# Minibinder mutations against a DUF309 domain-containing protein

The target is a DUF309 domain-containing protein from a Deltaproteobacteria bacterium.

Target sequence: MAAARFPTGFGAAVRRFNAGEFFEAHEGFEELLDEVEGDDRWNLLVALIQVAVGYHKLTSDHPGAARMLRLGAEKLAAFPPIAWGVAVERLRRRIAEDLAALETGGAVGPWPAGAPPRIELVKGGPAAGAG

Starting minibinder, the first current lead: MNFKLTRKQYILLFEKLYERLRRNGISEEEAKEVAAGLVGEAKKDQEYDEDKDFDYYYYYFLSRINEVVKRNRQ

This is the structural model for those sequences.
Amino acid sequence: MAAARFPTGFGAAVRRFNAGEFFEAHEGFEELLDEVEGDDRWNLLVALIQVAVGYHKLTSDHPGAARMLRLGAEKLAAFPPIAWGVAVERLRRRIAEDLAALETGGAVGPWPAGAPPRIELVKGGPAAGAG
Amino acid sequence: MNFKLTRKQYILLFEKLYERLRRNGISEEEAKEVAAGLVGEAKKDQEYDEDKDFDYYYYYFLSRINEVVKRNRQ
């Protein structure tokens, strides 16, 4: 199970994301691209990068935040609910909530749901590959 | 063509895509060809939207070069 996961640097990038350090998180995910060498983990990393960049833009009130988040979520939709230990479905649900809040023109605060987004890592779950 | 990015930003886009391809083992010749083609697609994008900035194109194209990187590693 551990052998099917990302390298150790992945956990550090996830911790940065979950601490709201979205710029640093995207840098960490991007560095891992060279270690996965063009497999399906590449696509997951790009999706997570887009999500991190999207939330970074959101916290700085950038006009491109929604589009970036949407692109990341669309890529995540190609993965099962849990992929390589990542709770993909939970992240997608949170992104959809944030996008819906942005589309209604309501509060464009950092977190419409009152809590920051999280990338959850699932322990002991089955290893899931892309189909 | 709609003008979306500055000329300097298109040059930077090329350079970043080129560098990513090179770091993943793609030859100079192929990396130039792929990066130039992708920048060309960005310049020809008829569905311009002001929120399509540099980051949009760069990370959108990172997912597009995955096939090139995969073939190089086979």
């Amino acid at each position: 199970m551990a052998a099917a996961r990302f390298p150790t640097g992945f956990g550090a990038a996830v911790r940065r994301f979950n601490a709201g350090e979205f710029f640093e998180a995207h840098e960490g995910f991007e560095e891992l691209l060279d270690e996965v060498e063009g497999d399906d983990r590449w696509n997951l990393l790009v999706a997570l990068i887009q999500v991190a960049v999207g939330y970074h833009k959101l916290t700085s009130d950038h006009p491109g935040a929604a589009r970036m988040l949407r692109l990341g979520a669309e890529k995540l939709a190609a993965f099962p609910p849990i992929a390589w230990g990542v709770a993909v479905e939970r992240l997608r649900r949170r992104i959809a909530e944030d996008l819906a809040a942005l589309e209604t023109g309501g509060a464009v605060g950092p977190w419409p749901a009152g809590a920051p987004p999280r990338i959850e890592l699932v322990k002991g779950g089955p290893a899931a590959g892309a189909g | 063509m709609n003008f979306k990015l500055t000329r300097k930003q298109y040059i930077l886009l090329f350079e970043k895509l080129y560098e990513r391809l090179r770091r993943n083992g793609i030859s100079e010749e192929e990396a130039k060809e792929v990066a130039a083609g992708l920048v060309g697609e960005a310049k020809k994008d008829q569905e311009y939207d002001e929120d399509k900035d540099f980051d949009y194109y760069y990370y959108y194209f990172l997912s597009r070069i995955n096939e090139v990187v995969k073939r190089n590693r086979q």

Everything here, structures and outcomes alike, comes from computational prediction; nobody has measured binding in an assay.

## Arg20Leu, Asp51Lys, Tyr56Asp, Arg73His

In the current lead, helix 1 residue Arg20 forms salt bridges with target Glu30 and Asp34 and packs against Leu33 and Trp42. Asp51, in the loop before helix 3, pairs with target Arg67. On helix 3, Tyr56 covers Arg67 and Leu71, while Arg73 pairs with Glu37.

The binder is changed by all four mutations at once. What follows for binding is, by prediction, a large impairment, so the lead stays. Leu20 keeps only Trp42, and His73 has little contact left. Asp56 does gain a salt bridge with Arg67. A likely reason for the drop is that leucine has no charge to offer the target's two acids.

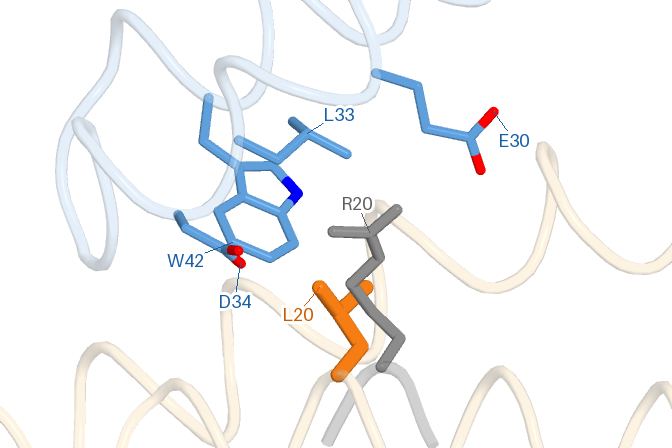
Close-up of Arg20Leu, with the old side chain in gray, the new one in orange, and target residues Glu30, Leu33, Asp34 and Trp42 in blue. These views use one predicted model apiece and draw its polar contacts as dashes; a bond that most other predictions lack is treated as absent in the text.

## Val39Leu, Glu50Tyr, Leu62Ala, Lys70Leu

Binder residues Val39 (helix 2) and Glu50 (loop) have no steady contact with the target. On helix 3, Leu62 packs on target Val46 and its backbone hydrogen-bonds to Trp42, while Lys70 lies against Gly38.

This variant is predicted to bind far less strongly than the current lead, which is kept. The model can't place it reliably, so there are no new contacts to read. Leu62Ala may contribute, since alanine offers much less greasy surface, but nothing here isolates it.

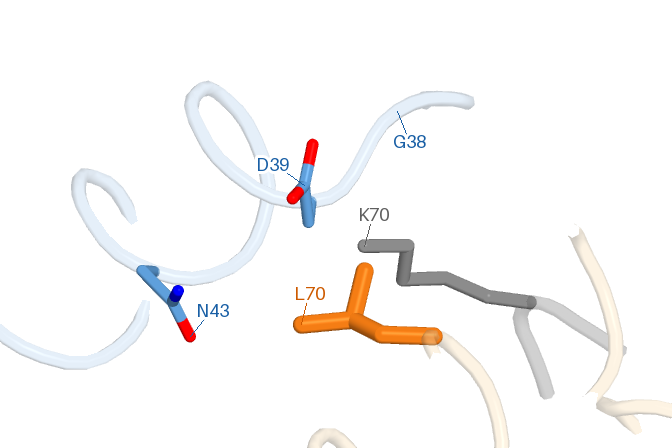
Close-up of Lys70Leu, with target residues Gly38, Asp39 and Asn43.

## Asp51Glu, Leu62Ala, Ser63Thr, Arg73Tyr

The starting design is still the lead. Its Asp51 pairs with target Arg67 and touches Gly64, Leu62 packs on Val46, Ser63 only brushes the target, and Arg73 pairs with Glu37.

If these mutations go ahead, the current lead is predicted to remain the better binder by a wide margin. Glu51 keeps every contact Asp51 had, and Thr63 still only grazes the surface. Ala62 still reaches Trp42 and Val46, but Tyr73 has no steady partner. Elsewhere, binder Asn24 loses its hydrogen bond to Asp34, and Tyr59 loses contacts with His26 and Val53. The smaller side chain at 62 may loosen this part of the interface, though that is only an inference.

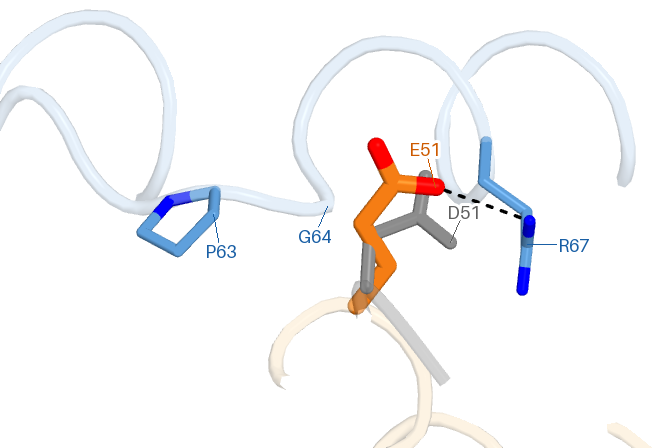
Close-up of Asp51Glu, with target residues Pro63, Gly64 and Arg67.

## Arg20Lys, Asp49His, Asp51Lys, Leu62Glu

Arg20 bridges target Glu30 and Asp34, loop residues Asp49 and Asp51 both pair with Arg67, and Leu62 sits on Val46.

Consider this set, which is predicted to worsen binding severely; the lead doesn't change. No trustworthy pose comes out, so the new contacts are unknown. One plausible problem is Leu62Glu, which would put a charge where a greasy side chain had packed against valine.

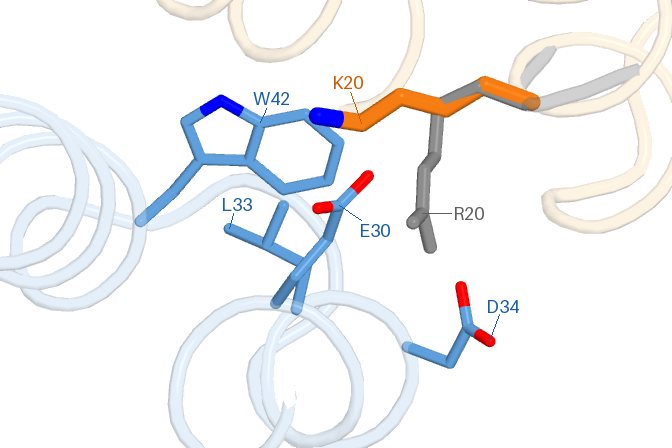
Close-up of Arg20Lys, laid onto the earlier design's pose, with target residues Glu30, Leu33, Asp34 and Trp42.

## Asp53Trp, Tyr59Trp, Asn66Arg, Val69Ile

Loop residue Asp53 forms a salt bridge with target Lys57. Tyr59, on helix 3, hydrogen-bonds to His26 and Glu30 and packs among Glu30, Ile49, Gln50 and Val53. Asn66 touches Gly38 and Trp42 and hydrogen-bonds to Asn43, while Val69 makes only slight contact.

The predictions place this variant far below the current lead, which carries on. Its position on the target is too uncertain to list contacts. Asp53Trp does remove a negative charge that had faced a lysine, which may be part of the cost.

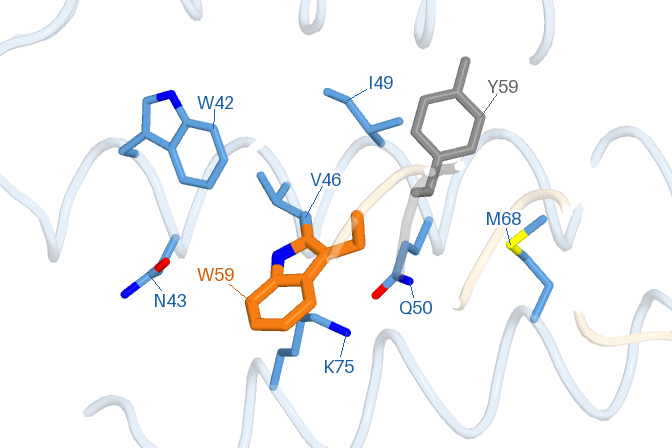
Close-up of Tyr59Trp, with target residues Trp42, Asn43, Val46, Ile49, Gln50, Met68 and Lys75.

## Arg20Lys, Lys52Met, Asp53Glu, Arg73Trp

Arg20 again faces target Glu30 and Asp34. Lys52 packs on Arg67 despite their like charges, Asp53 pairs with Lys57, and Arg73 pairs with Glu37.

The binder is changed by these four mutations, and what follows is a large predicted impairment. The lead is unchanged. Lys20 keeps its salt bridge with Asp34 but not the one with Glu30, and it no longer packs on Trp42. Met52 still covers Arg67, and Trp73 packs on Glu37 and Gly38. Glu53 has the right charge but finds no steady partner. Weaker charge pairing is a reasonable suspect, although the lost contacts look modest for so large a drop.

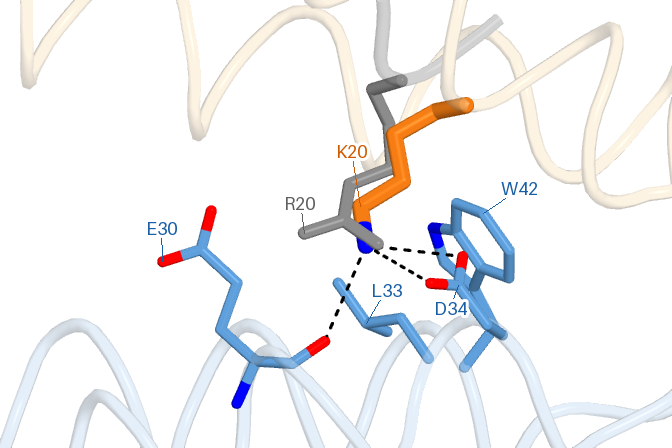
Close-up of Arg20Lys, with target residues Glu30, Leu33, Asp34 and Trp42.

## Asn66Gly, Arg73Lys

Both positions are on helix 3. Asn66 packs on target Gly38 and Trp42 and hydrogen-bonds to Asn43, while Arg73 holds Glu37 through packing and a salt bridge.

This variant is predicted to bind much more strongly than the current lead, and it becomes the new lead with both mutations carried forward. Gly66 hardly touches the target, and Lys73 packs on Glu37 without the salt bridge. In exchange, the backbone of binder Tyr59 hydrogen-bonds to Gln50, its side chain reaches Met68, and Leu62 reaches Leu33. Perhaps less bulk at 66 lets these neighbors settle closer, but the two mutations can't be separated.

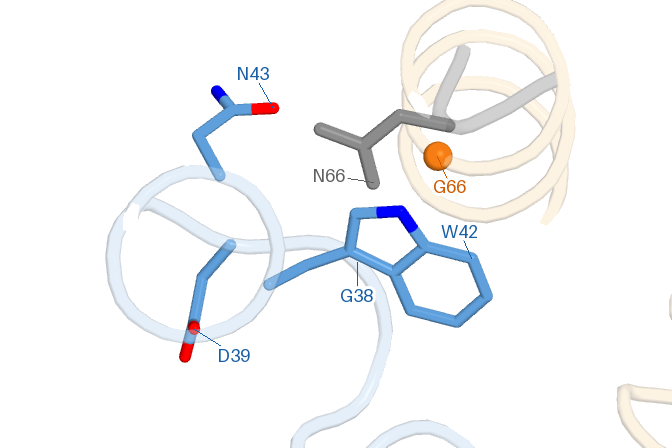
Close-up of Asn66Gly, with target residues Gly38, Asp39, Trp42 and Asn43.

## Asp53Asn, Tyr59Asn

From here, the lead has Gly66 and Lys73. Its Asp53 pairs with target Lys57. Its Tyr59 hydrogen-bonds to His26 and Glu30, packs on His26, Ile49, Val53 and Met68, and makes the backbone hydrogen bond to Gln50.

If this pair goes ahead, the current lead is predicted to stay well ahead as a binder. Asn53 only grazes Lys57 and Pro63. Asn59 keeps the backbone hydrogen bond and some contact with Met68, but the rest is gone. Asparagine has neither aspartate's charge nor tyrosine's ring, which likely explains the losses, though not how much each one costs.

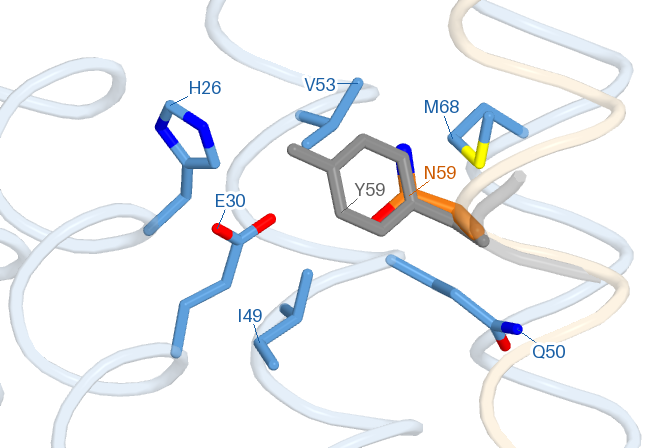
Close-up of Tyr59Asn, with target residues His26, Glu30, Ile49, Gln50, Val53 and Met68.

## Asp49Glu, Asp51Leu, Tyr58Glu, Lys73Ile

Asp49 and Asp51 both pair with target Arg67. Tyr58, on helix 3, hydrogen-bonds to target Glu30, and Lys73 packs on Glu37.

Consider these four together, which are predicted to worsen binding greatly. The lead holds. With no dependable pose, the contacts can't be compared. Tyr58Glu is a fair suspect, because it would set a negative charge near the target's own glutamate.

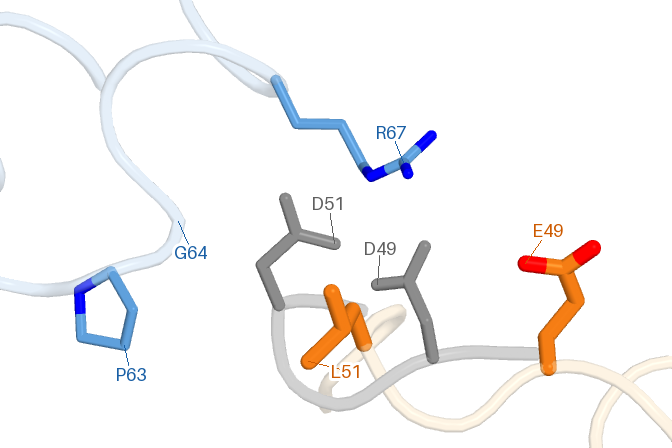
Close-up of Asp51Leu and Asp49Glu, laid onto the earlier design's pose, with target residues Pro63, Gly64 and Arg67.

## Phe14Tyr, Tyr48Glu, Asp51Gly, Lys73Arg

Phe14 (helix 1) and Tyr48 (helix 2) make no steady contact with the target. Asp51 pairs with target Arg67 and packs on Gly64, and Lys73 packs on Glu37.

The predictions place this variant about level with the current lead, which is retained. Gly51 only skims the target, but binder Glu47 now forms a salt bridge with Arg67. Arg73 hydrogen-bonds to the backbone of target Val36. The likely reading is that another nearby acid can cover for Asp51.

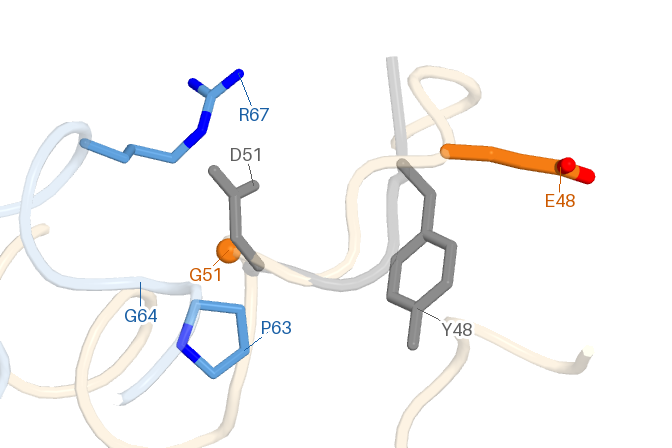
Close-up of Asp51Gly and Tyr48Glu, with target residues Pro63, Gly64 and Arg67.

## Arg20Gln, Asp55Leu, Tyr58Trp, Ile65Asp

Arg20 pairs with target Glu30 and Asp34. The other three are on helix 3: Asp55 pairs with Lys57, Tyr58 hydrogen-bonds to Glu30, and Ile65 packs on Trp42.

The binder is changed at all four contact positions, and the expected result is a large impairment. The lead stays put. The model finds no convincing placement. Glutamine is polar but uncharged, so losing Arg20's salt bridges may matter, but any of the four could be responsible.

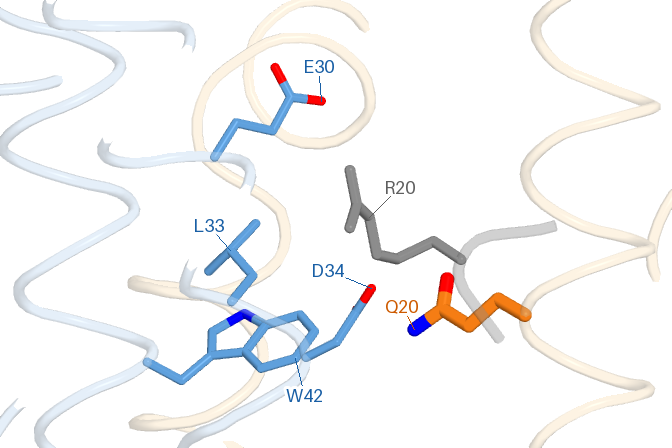
Close-up of Arg20Gln, laid onto the earlier design's pose, with target residues Glu30, Leu33, Asp34 and Trp42.

## Tyr56Met, Ser63Asn

Both residues are on helix 3. Tyr56 packs on target Arg67 and Leu71, and Ser63 hydrogen-bonds to Lys75.

This variant is predicted to bind less strongly than the current lead, so neither mutation is kept. Met56 holds on to Leu71 but loses Arg67. Asn63 actually gains, with hydrogen bonds to both Asn43 and Lys75, while the Tyr59 backbone hydrogen bond to Gln50 disappears. Methionine has no aromatic ring to lay against the arginine, which may explain part of the decline.

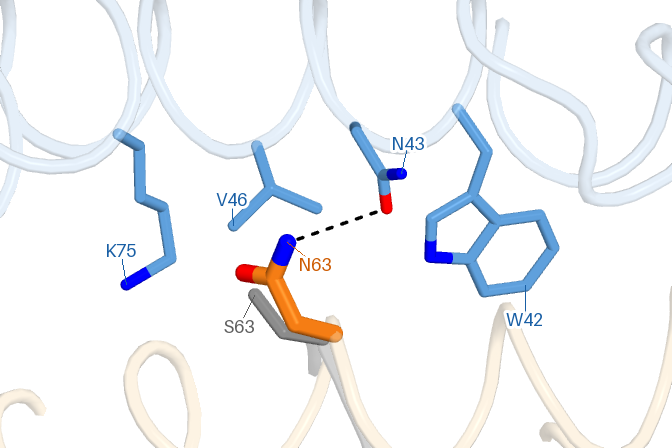
Close-up of Ser63Asn, with target residues Trp42, Asn43, Val46 and Lys75.

## Lys4Arg, Gly66His, Val69Ile, Lys73Arg

Lys4, near the start of the chain, makes no steady contact. Gly66 barely meets target Gly38 and Trp42, Val69 packs on Glu37 and Gly38, and Lys73 packs on Glu37.

If these go ahead, the current lead is predicted to remain the better binder, and it does stay the lead. His66 adds a hydrogen bond to the backbone of target Asp39 and packs on Asp39 and Trp42. Ile69 moves to Trp42, and Arg73 still covers Glu37. However, Tyr59 loses its contacts with Gln50 and Met68, and Leu62 loses Leu33. Bulk at 66 may disturb those neighbors, so added local contacts don't guarantee a gain.

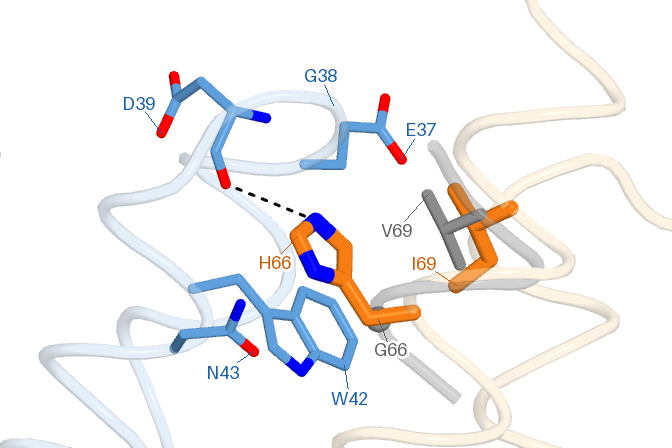
Close-up of Gly66His and Val69Ile, with target residues Glu37, Gly38, Asp39, Trp42 and Asn43.

## Arg20Gln, Arg23Leu, Asp51Glu, Gly66Phe

On helix 1, Arg20 pairs with target Glu30 and Asp34, and Arg23 also pairs with Asp34. Asp51 pairs with Arg67, and Gly66 makes only faint contact.

Consider this combination, which is predicted to weaken binding drastically; the lead survives. Gln20 only brushes Leu33 and Trp42, and Leu23 touches Asp34 without a salt bridge. Glu51 keeps its old contacts, and Phe66 packs broadly on Gly38, Asp39, Trp42 and Asn43. The likeliest cost is the loss of both positive charges facing the target's acids.

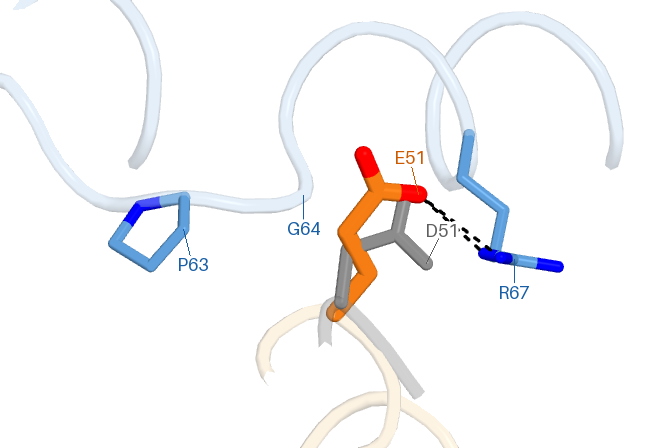
Close-up of Asp51Glu, with target residues Pro63, Gly64 and Arg67.

## Arg20Asn, Tyr56Ala, Tyr58Leu, Tyr59Ile

Arg20 carries the salt bridges to target Glu30 and Asp34. Tyr56 covers Arg67 and Leu71, Tyr58 hydrogen-bonds to Glu30, and Tyr59 sits among His26, Ile49, Val53 and Met68.

The predictions place this variant far below the current lead, which isn't replaced. Its pose is too unsure to interpret. Three tyrosines go at once, taking their rings and hydroxyls with them, and that is probably costly even though no single loss can be weighed.

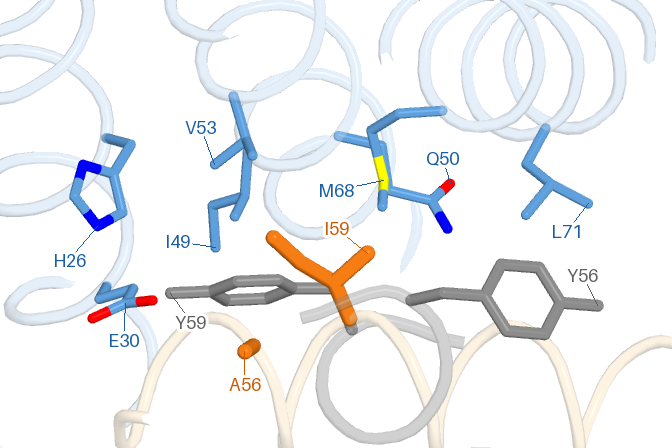
Close-up of Tyr59Ile and Tyr56Ala, with target residues His26, Glu30, Ile49, Gln50, Val53, Met68 and Leu71.

## Arg20Ile, Asn24Thr, Asp51Ser, Lys73Leu

Arg20 pairs with target Glu30 and Asp34. Asn24, one turn along helix 1, hydrogen-bonds to Asp34 and packs on Trp42. Asp51 pairs with Arg67, and Lys73 packs on Glu37.

The binder is changed by these four mutations, with a large impairment predicted to follow. The lead remains. Ile20 packs only on Leu33, Thr24 touches Asp34 and Trp42 without the hydrogen bond, Ser51 hydrogen-bonds to Arg67, and Leu73 has no steady partner. Binder Met1 and Phe3 pick up Pro63, but that doesn't make up the difference. An uncharged residue at 20 again leaves the target's acids without their partner, a likely factor.

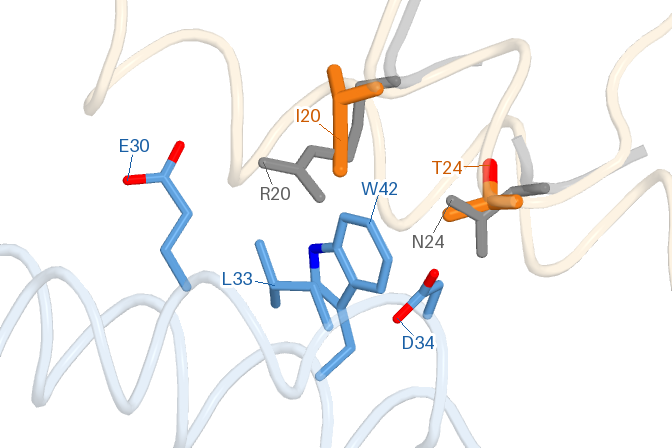
Close-up of Arg20Ile and Asn24Thr, with target residues Glu30, Leu33, Asp34 and Trp42.

## Phe3Met, Glu15Lys, Glu30Thr, Tyr60Gly

These are all binder residues, including Glu30, which sits on helix 2. Phe3, Glu15 and Glu30 make no steady contact with the target, while Tyr60 on helix 3 packs on Leu71.

This variant is predicted to bind more strongly than the current lead, and all four mutations are carried forward. Met3 now packs on target Pro63, and Asp55 gains contact with Val53. Gly60 barely touches Gln50 and Leu71, and Asp51 no longer packs on Gly64 or Arg67. The greasy contact from Met3 may help, but the contacts don't settle which mutation matters.

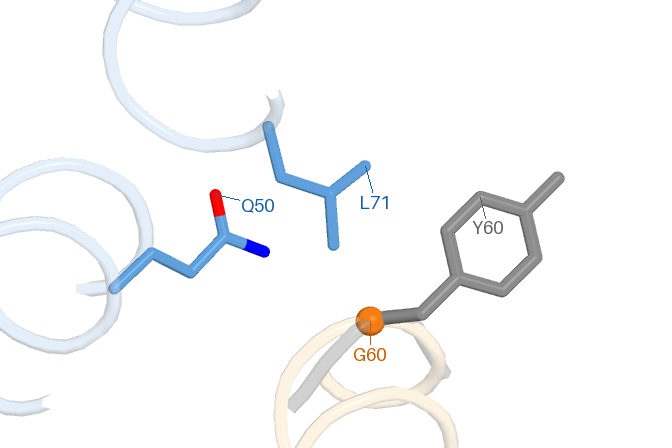
Close-up of Tyr60Gly, with target residues Gln50 and Leu71.

## The overall best

The last variant is the overall best, predicted to bind far more strongly than the starting design. It combines Phe3Met, Glu15Lys, Glu30Thr, Tyr60Gly, Asn66Gly and Arg73Lys.

Final minibinder: MNMKLTRKQYILLFKKLYERLRRNGISEETAKEVAAGLVGEAKKDQEYDEDKDFDYYYYGFLSRIGEVVKRNKQ

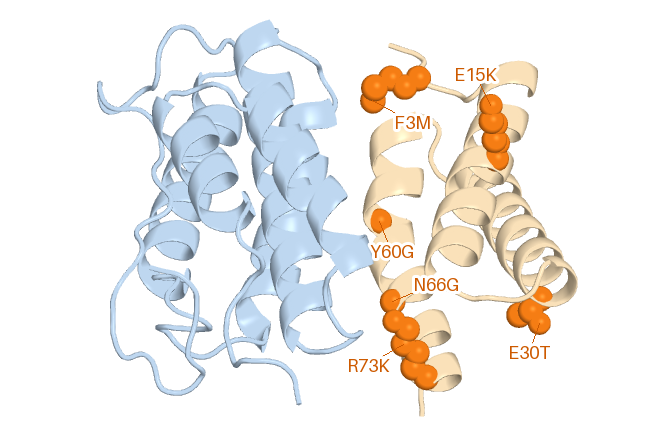
The whole final complex, with the target in pale blue, the binder in pale orange, and the side chains that differ from the start as orange spheres.

## What this target wants from a binder

The predictions favor positive charge on helix 1 facing target Glu30 and Asp34. Arg20 is the clearest case: every variant that replaces it is predicted to fall far behind, even with lysine, though always alongside other mutations. Arg23 and Asn24 appear to support it at Asp34.

Around the loop and the start of helix 3, the predictions favor acids. Asp53 and Asp55 face target Lys57, and Asp49 faces Arg67. Asp51 looks more replaceable, since a variant with glycine there is predicted to hold level when Glu47 steps in.

Along helix 3, they favor keeping Tyr56, Tyr58 and Tyr59 for their rings and hydrogen bonds, and greasy Leu62 and Ile65 against target Val46 and Trp42. Every variant that changes one of these five is predicted to do worse, but none isolates a single residue.

Position 66 seems to prefer glycine: histidine and phenylalanine there touch more of the target, yet their variants are predicted to do worse. Position 73 accepts lysine, and arginine also appears in a variant that holds level. What the predictions say to avoid is losing charge opposite the target's charged residues, putting charge where leucine or isoleucine packs, and judging a mutation by its new contacts alone.